The target is the chemotaxis protein CheW from Piscirickettsiaceae.

Target sequence: MFQPNKELNQEDPFVTPSEAAEEESIGPMQRCVLFNLDREIYGIDVSHIREVLRVGRIRNVPGSDARILGVINVRGVIVTVVDMRRMINVPVSDITDRSRIIIVELDEERPVGLLVDNVLEVRDIPEKRIESIGASQEENSKYIQGIAHYMNQVIILVDVFNLLDEEADEH

Starting minibinder sequence: GYSELISELDEAATLKVINALISALENHGDELTPADKQRLYIVVLKQAKKAKDKKIRDALNRLFIALLNP

The predicted pose of the binder on its target:
């Protein structure tokens, strides 16, 4: 007595759920443009940054605050350039061919240029690596978001909104 | 030219377009006008703000560094 075997199924390759959809979302990350002021590494959230320019001619504005270098024309828009080294109160050296102006935009109507000593890269920093700095009596801590220890570097994260708002509080 | 590649990057950050721009900078960097250089900075930063894929982010960073170092 014989019964035909009807198992014609080939073993399909086992289809595992795609690990390719596994994103690099291993916790919240902050995307920053990294730059130098003097010997330190600073970061600004990339969401605030419109562009990075080489330093050209900056037109002086007589009577302005010593931290304001002047203005530049960016495709018809007049942009005030501030010396971020003076804003952060770190050593000021000569402008070089490595110097850059980071154009930040806090809202759509108010771009500002930040002169920095060098721009390094765009980097993702895990928020868990950021040691937040709470309220402080030190004046410069108002605009410091926090300090990150990441990939053997110390990165000082700056809140540009608070940095540029400092002028309104100095009266 | 550069203008077309920049426009393609503005529409979507793909490894193909990013690598083409890096290659163009390496081989024809002197053909990049100041205006297109500024456009490229803007577009690279725009795409870096929203890119989620690690390979795309790493490629955008390489392009950004290439723009900084003529």
């Amino acid at each position: 007595m014989f019964q035909p075997n009807k198992e014609l199924n080939q073993e399909d390759p086992f289809v595992t759920p795609s690990e390719a959809a596994e994103e690099e979302s291993i916790g919240p990350m902050q995307r920053c443009v990294l730059f130098n002021l003097d010997r330190e590494i600073y970061g600004i959230d990339v969401s605030h940054i419109r562009e990075v320019l080489r330093v050209g001619r900056i037109r002086n504005v007589p009577g302005s605050d010593a931290r304001i270098l002047g203005v530049i024309n960016v495709r018809g828009v007049i942009v005030t350039v501030v010396d971020m080294r003076r804003m952060i109160n770190v050593p000021v050296s000569d402008i070089t061919d490595r110097s850059r102006i980071i154009i930040v935009e806090l809202d759509e109507e108010r771009p500002v240029g930040l002169l920095v000593d060098n721009v390094l890269e765009v980097r993702d920093i895990p928020e868990k690596r950021i040691e937040s700095i709470g309220a402080s009596q030190e004046e410069n801590s108002k605009y410091i978001q926090g300090i990150a220890h990441y990939m053997n570097q110390v990165i000082i994260l700056v809140d540009v909104f608070n940095l540029l708002d400092e002028e309104a509080d100095e009266h | 030219g550069y203008s077309e590649l920049i426009s393609e990057l503005d529409e979507a950050a793909t490894l193909k377009v990013i690598n083409a721009l890096i290659s163009a900078l390496e081989n024809h960097g002197d053909e990049l006008t100041p205006a297109d250089k500024q456009r490229l900075y803007i577009v690279v930063l725009k795409q870096a703000k929203k890119a989620k894929d690690k390979k795309i982010r790493d490629a955008l960073n390489r392009l950004f560094i290439a723009l900084l170092n003529p």

All structures and binding effects described here are inferred by computation rather than observed in an experiment.

It would seem from the prediction that L45F, in the binder's third helix, leaves affinity lower than that of the starting design, which is the reference until a better design replaces it. The substitution exchanges a branched aliphatic side chain for a larger, rigid ring. Neither design has a dependable placement on the target, so no particular contact can be blamed.

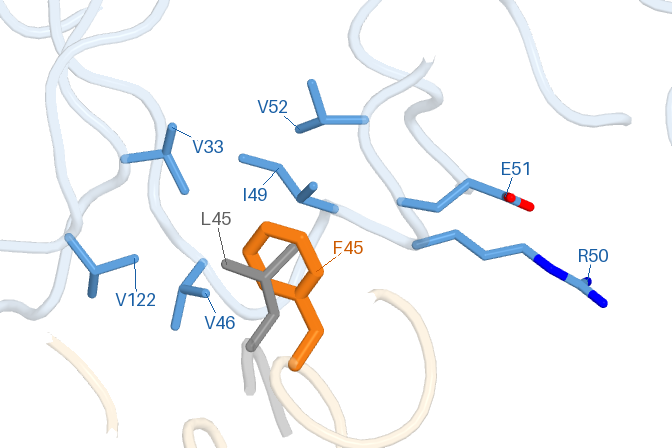
L45F, with the old side chain in gray, the new one in orange and target residues, including V46, I49, E51 and V52, in blue. In every panel, a dashed line is a polar contact in that particular model; the text counts only contacts that most of the models share.

If I65N, in the fourth helix, is tested, it should come out behind the reference. Asparagine is more polar than isoleucine and less suited to a helix. Either property might matter, but the binding geometry is uncertain both before and after, and isoleucine stays.

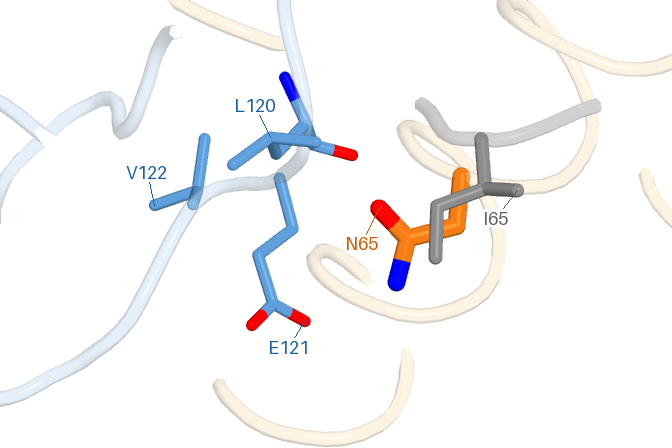
I65N beside target residues L120, E121 and V122.

The variant carrying A51K and F64V, modelled with the target, is seemingly no different as a binder. It adds a positive charge to a loop and removes an aromatic ring from the fourth helix. A tie between two designs that lack a settled interface says little about either position, and neither substitution is kept.

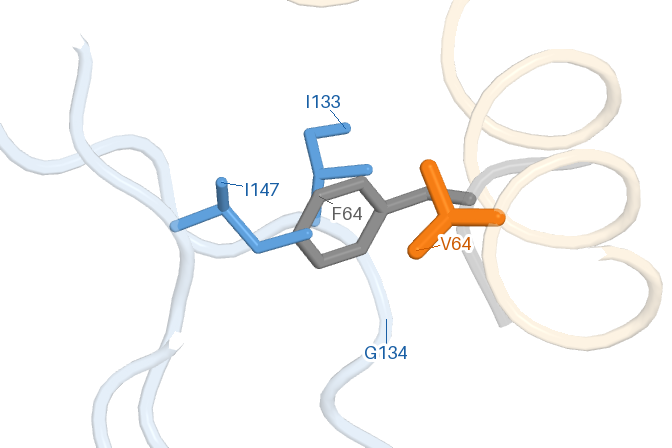
F64V with target residues I133, G134 and I147, the earlier binder superimposed on the variant's pose.

Relative to the reference, N61Y is predicted to weaken the association. A small amide in the fourth helix gives way to a bulky phenol. The binder still has no well-defined position on the target, so contacts offer no explanation, and the starting design remains the reference.

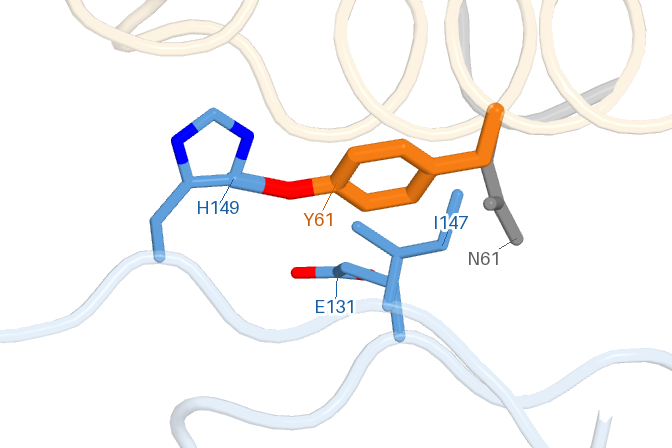
N61Y with target residues E131, I147 and H149, the earlier binder superimposed on the variant's pose.

Consider P70Q, which is expected to improve binding greatly. With glutamine as the binder's last residue, the complex takes on a well-defined arrangement in which the backbone of Q70 hydrogen-bonds to target R54. Proline restricts the backbone and lacks an amide hydrogen, so the gain may owe more to freeing the chain end than to the glutamine side chain. This design becomes the reference.

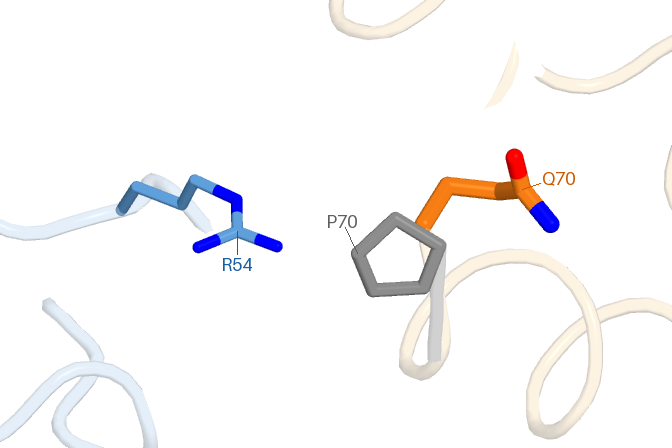
P70Q beside target residue R54.

Given A48M and R57V together, computed binding rises. In the third helix, M48 keeps alanine's backbone hydrogen bond to target R31 and adds packing against target R31 and V122. In the fourth, V57 gives up arginine's salt bridge to target D124, but still touches R31 without bringing a like charge close to it. Fuller packing and relief of repulsion are both plausible causes, and their shares cannot be separated. Both substitutions pass into the reference.

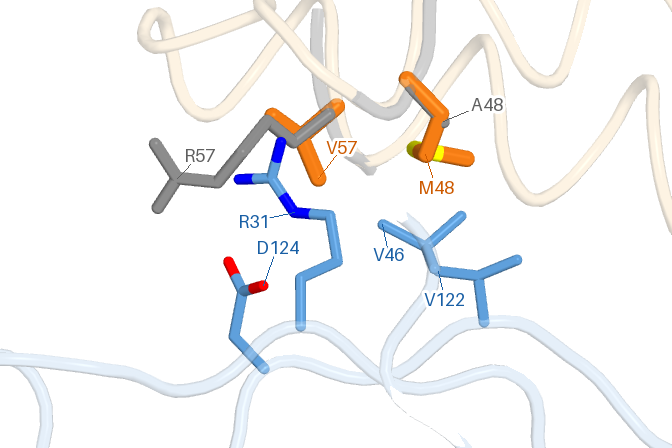
A48M and R57V among target residues R31, V46, V122 and D124.

It would seem that N61S with L68Y, both in the fourth helix, leaves predicted affinity much lower. Serine preserves asparagine's hydrogen bond to the backbone of target V122, but loses the packing there and the bond to target E121. Tyrosine retains leucine's contacts and adds hydrogen bonds to the backbone of target V119 and L120. Elsewhere, binder Q38 moves from target L53 to R75, while binder I42 and M48 stop packing against target E51 and R31, respectively. The added bonds apparently cannot offset these losses, and the pair is dropped.

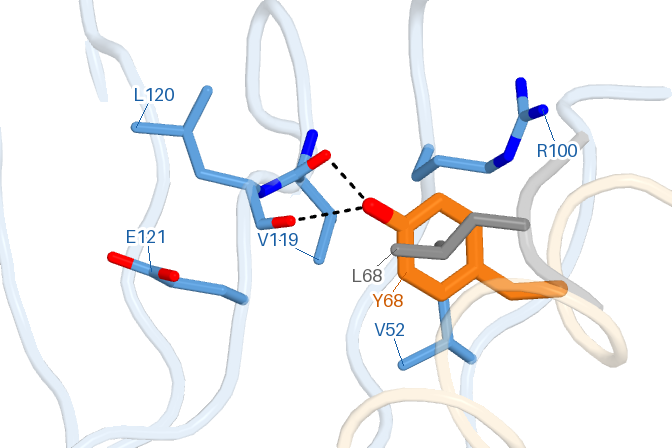
L68Y among target residues V52, R100, V119, L120 and E121.

If K37E is tested, it should finish ahead of the reference. Lysine at this third-helix position puts a positive charge near target R54, whereas glutamate forms a salt bridge with it. Turning a repulsion into an attraction is the likely source of the gain. E37 joins M48, V57 and Q70 in the reference.

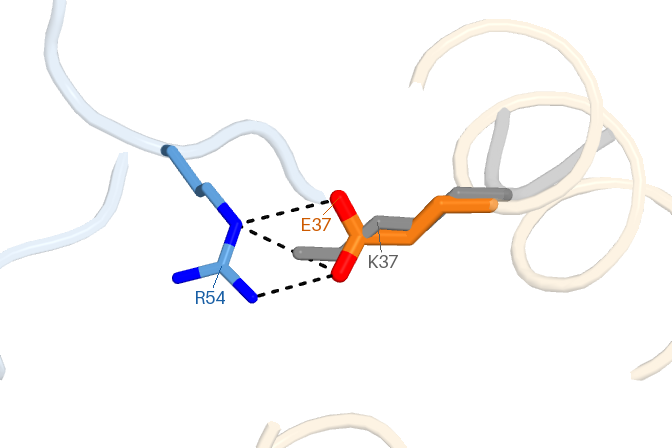
K37E beside target residue R54.

The I65L variant, modelled in the complex, appears to bind about as well as the reference. Both isomers lie against target E121, which suggests that the position of the branch matters little here. Binder F64 loses its contact with target V33 at no evident cost. The reference keeps isoleucine.

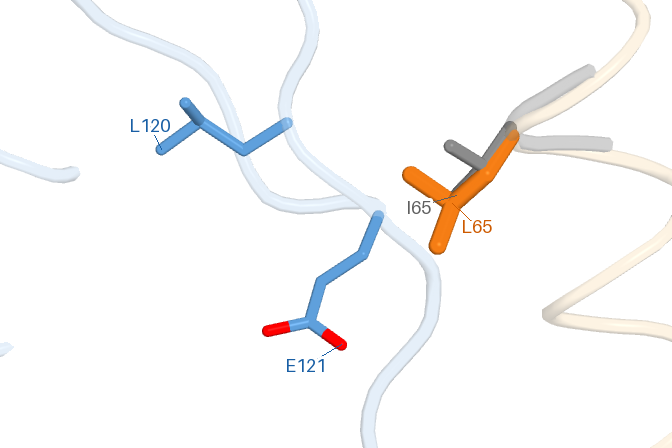
I65L beside target residues L120 and E121.

Relative to the reference, E37K with F64D is predicted to weaken the association sharply, and the binder can no longer be placed reliably. Lysine removes the acidic partner of target R54. Aspartate replaces a ring that rests against target V33, V52, V119, E121 and V122, a largely nonpolar patch whose one charge is negative. An earlier reference with K37 had a defined interface and differs from this design only at position 64, which points to F64D as the cause of the lost placement. Neither substitution is retained.

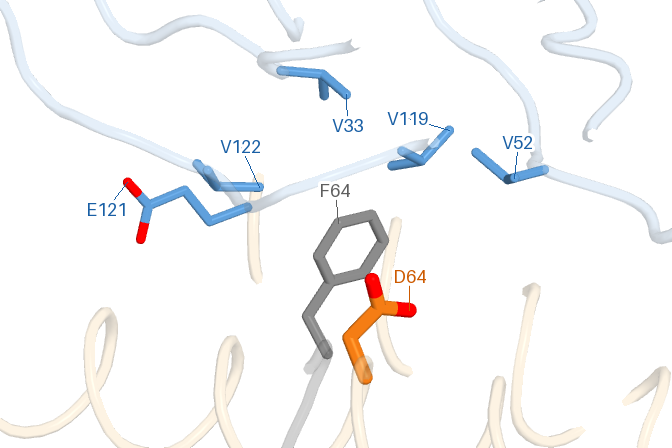
F64D among target residues V33, V52, V119, E121 and V122.

Consider E37R with K49A, a third-helix pair that is expected to worsen binding considerably. Arginine replaces the salt bridge to target R54 with a meeting of like charges. Binder K49 lies along target V46 and S47 and hydrogen-bonds to the backbone of target I49, whereas alanine only grazes the first two and loses the bond. Both changes could contribute, and the reference stands.

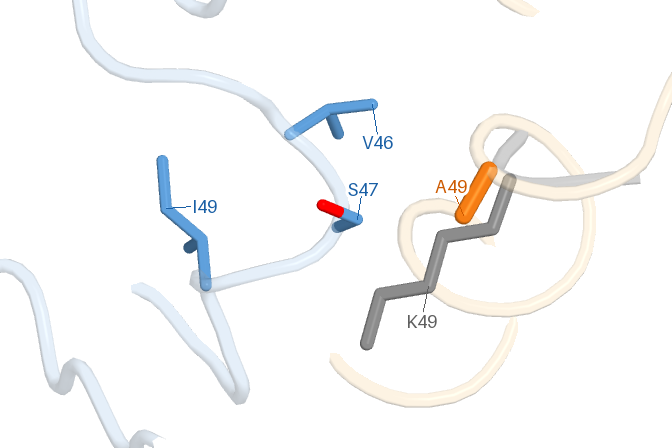
K49A beside target residues V46, S47 and I49.

With L68F, predicted binding drops. Leucine touches target V119 while its backbone hydrogen-bonds to target R100. Phenylalanine spreads across target V52, R100 and V119, but that bond disappears, as does the contact of binder F64 with V52. The larger ring may compete with its neighbour for the same surface, and a new hydrogen bond from binder Q38 to target E51 apparently does not compensate. Leucine stays.

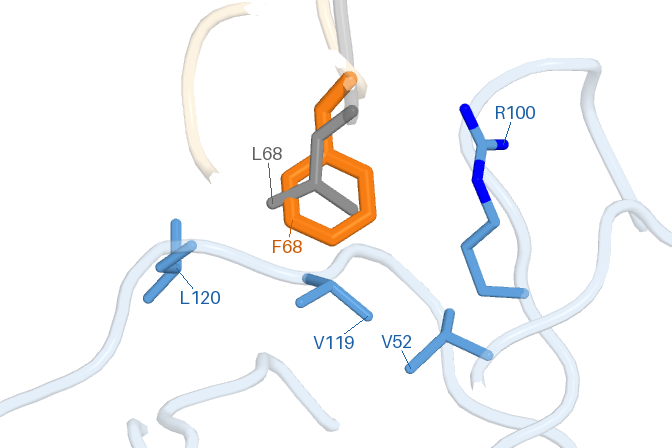
L68F among target residues V52, R100, V119 and L120.

It would seem that D36N with M48L leaves computed affinity about where it was. Position 36, in the third helix, makes no lasting contact with the target as either acid or amide. Leucine at 48 reproduces methionine's backbone hydrogen bond to target R31 and its packing against target R31 and V122, so either nonpolar side chain seems adequate. The reference is unchanged.

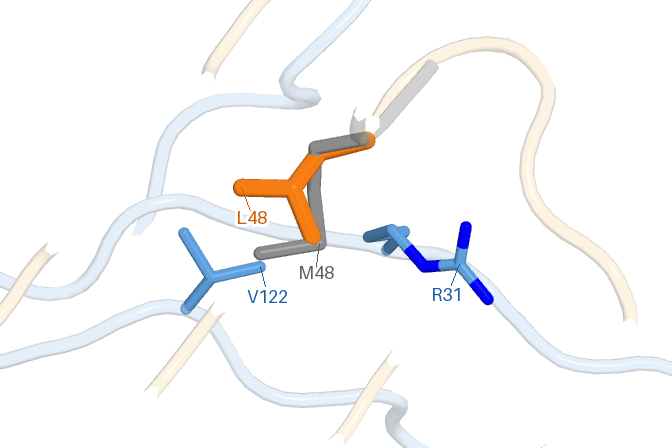
M48L beside target residues R31 and V122.

If N61I is tested, it should fall behind the reference. Isoleucine still rests on target V122, but cannot make asparagine's hydrogen bonds to target E121 and the V122 backbone. Because this is a single substitution that preserves the packing contact, it suggests that the amide's polar bonds are themselves valuable. Asparagine is retained.

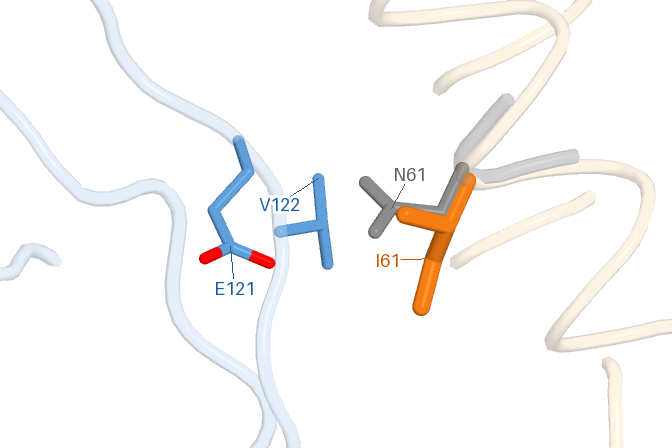
N61I beside target residues E121 and V122.

The variant combining N61L and F64K is, as modelled, a much weaker binder, and it sits differently on the target. Leucine meets target V52 in place of asparagine's partners, E121 and V122. Lysine gives up the ring's broad packing over the target's valines, forming a salt bridge with target E51 and a hydrogen bond to the backbone of V52. These contacts belong to a rearranged interface and seem a poor exchange for the old ones. The pair is set aside.

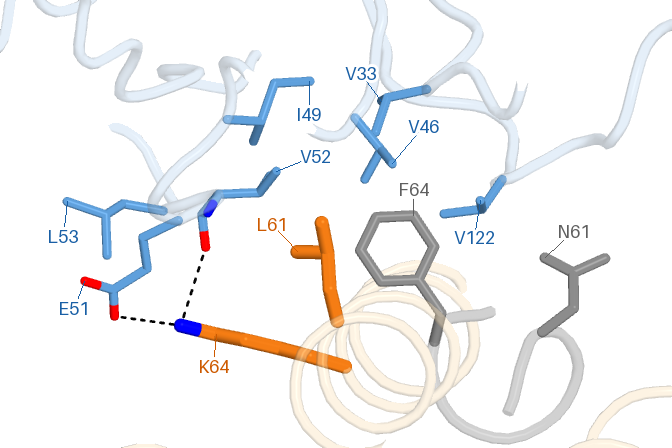
N61L and F64K with target residues including V33, E51, V52 and V122.

Relative to the reference, N61G with F64K greatly weakens the predicted association and leaves the binding geometry uncertain. Glycine has no side chain to offer target E121 or V122 and tends to loosen a helix, while lysine brings a charge to the position that faced the valines. F64K has now fared badly with two different partners, though both also remove N61, so its own share is unknown. Neither change goes forward.

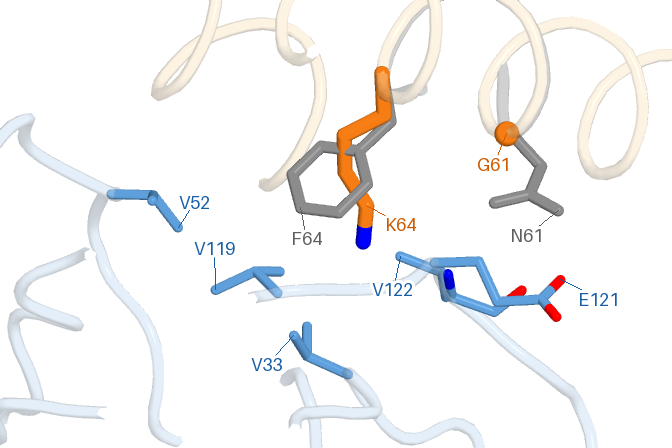
N61G and F64K, with the variant superimposed on the reference pose, among target residues V33, V52, V119, E121 and V122.

Consider V57A, which is expected to leave binding essentially alone. Valine sits against target R31, and alanine scarcely reaches it. That packing therefore seems to contribute little, and any benefit from the earlier replacement of arginine more probably comes from removing its charge. Valine remains in the reference.

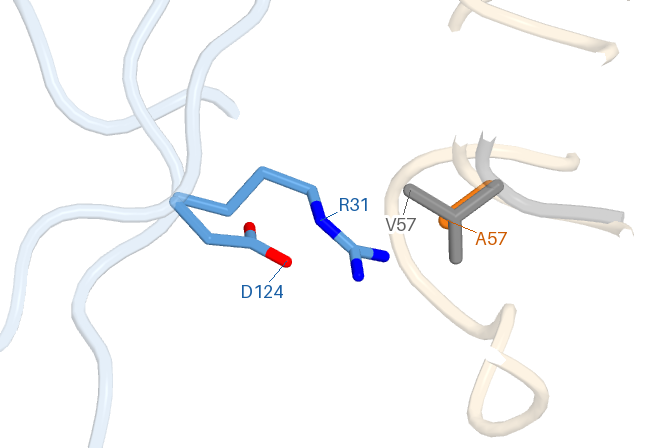
V57A beside target residues R31 and D124.

Given N61H and F64Y, computed binding drops steeply, and no dependable arrangement of the complex remains. Histidine can form hydrogen bonds, but with a different reach and geometry from asparagine, and tyrosine adds a hydroxyl that may be hard to accommodate among the target's valines. Either or both could be responsible, and the reference keeps N61 and F64.

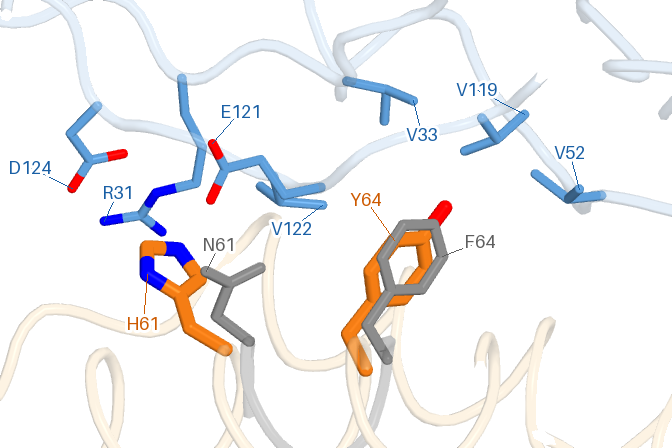
N61H and F64Y with target residues including V33, V52, V119, E121 and V122.

The best design overall carries K37E, A48M, R57V and P70Q. It has a well-defined modelled interface and is predicted to bind far better than the starting design.

Final sequence: GYSELISELDEAATLKVINALISALENHGDELTPADEQRLYIVVLKQMKKAKDKKIVDALNRLFIALLNQ

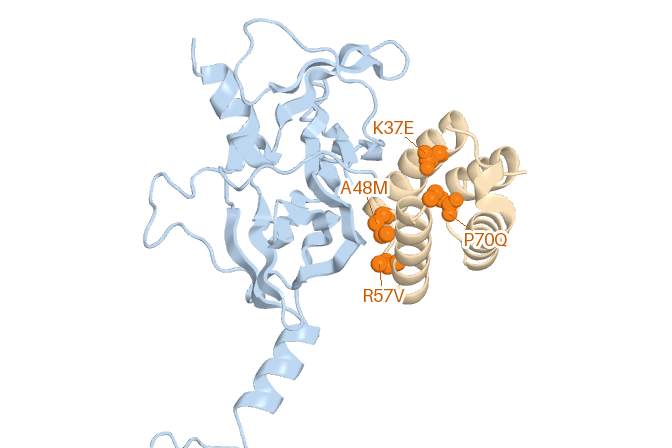
The whole final complex, with the target in pale blue, the binder in pale orange and the side chains introduced by K37E, A48M, R57V and P70Q as orange spheres.

The predictions favor a binder that lays two helices over the target's strands, combining nonpolar packing with well-placed polar bonds. On the fourth helix they favor phenylalanine at 64, over target V33, V52, V119 and V122, and asparagine at 61, bonded to target E121 and the V122 backbone. Leucine is preferred at 68, near target R100 and V119. Position 65 accepts isoleucine or leucine, and 57 accepts valine or alanine. At the chain end, glutamine at 70 is much preferred to proline, with its backbone bonded to target R54.

On the third helix, the predictions favor glutamate at 37 opposite target R54, methionine or leucine at 48 against target R31 and V122, and probably lysine at 49, reaching target V46, S47 and I49. Binder Q38, Y41, I42 and L45 cover the target's stretch from E51 to L53, and the backbone of binder A51 bonds to target R31, although the preferences at these positions are little explored.

The changes to avoid, on these predictions, are a positive charge at binder position 37, an aromatic ring at 68, loss of the amide's hydrogen bonds at 61 and a charged side chain at 64. Every design that replaces N61 and F64 together fares far worse, even when the substitutions look conservative.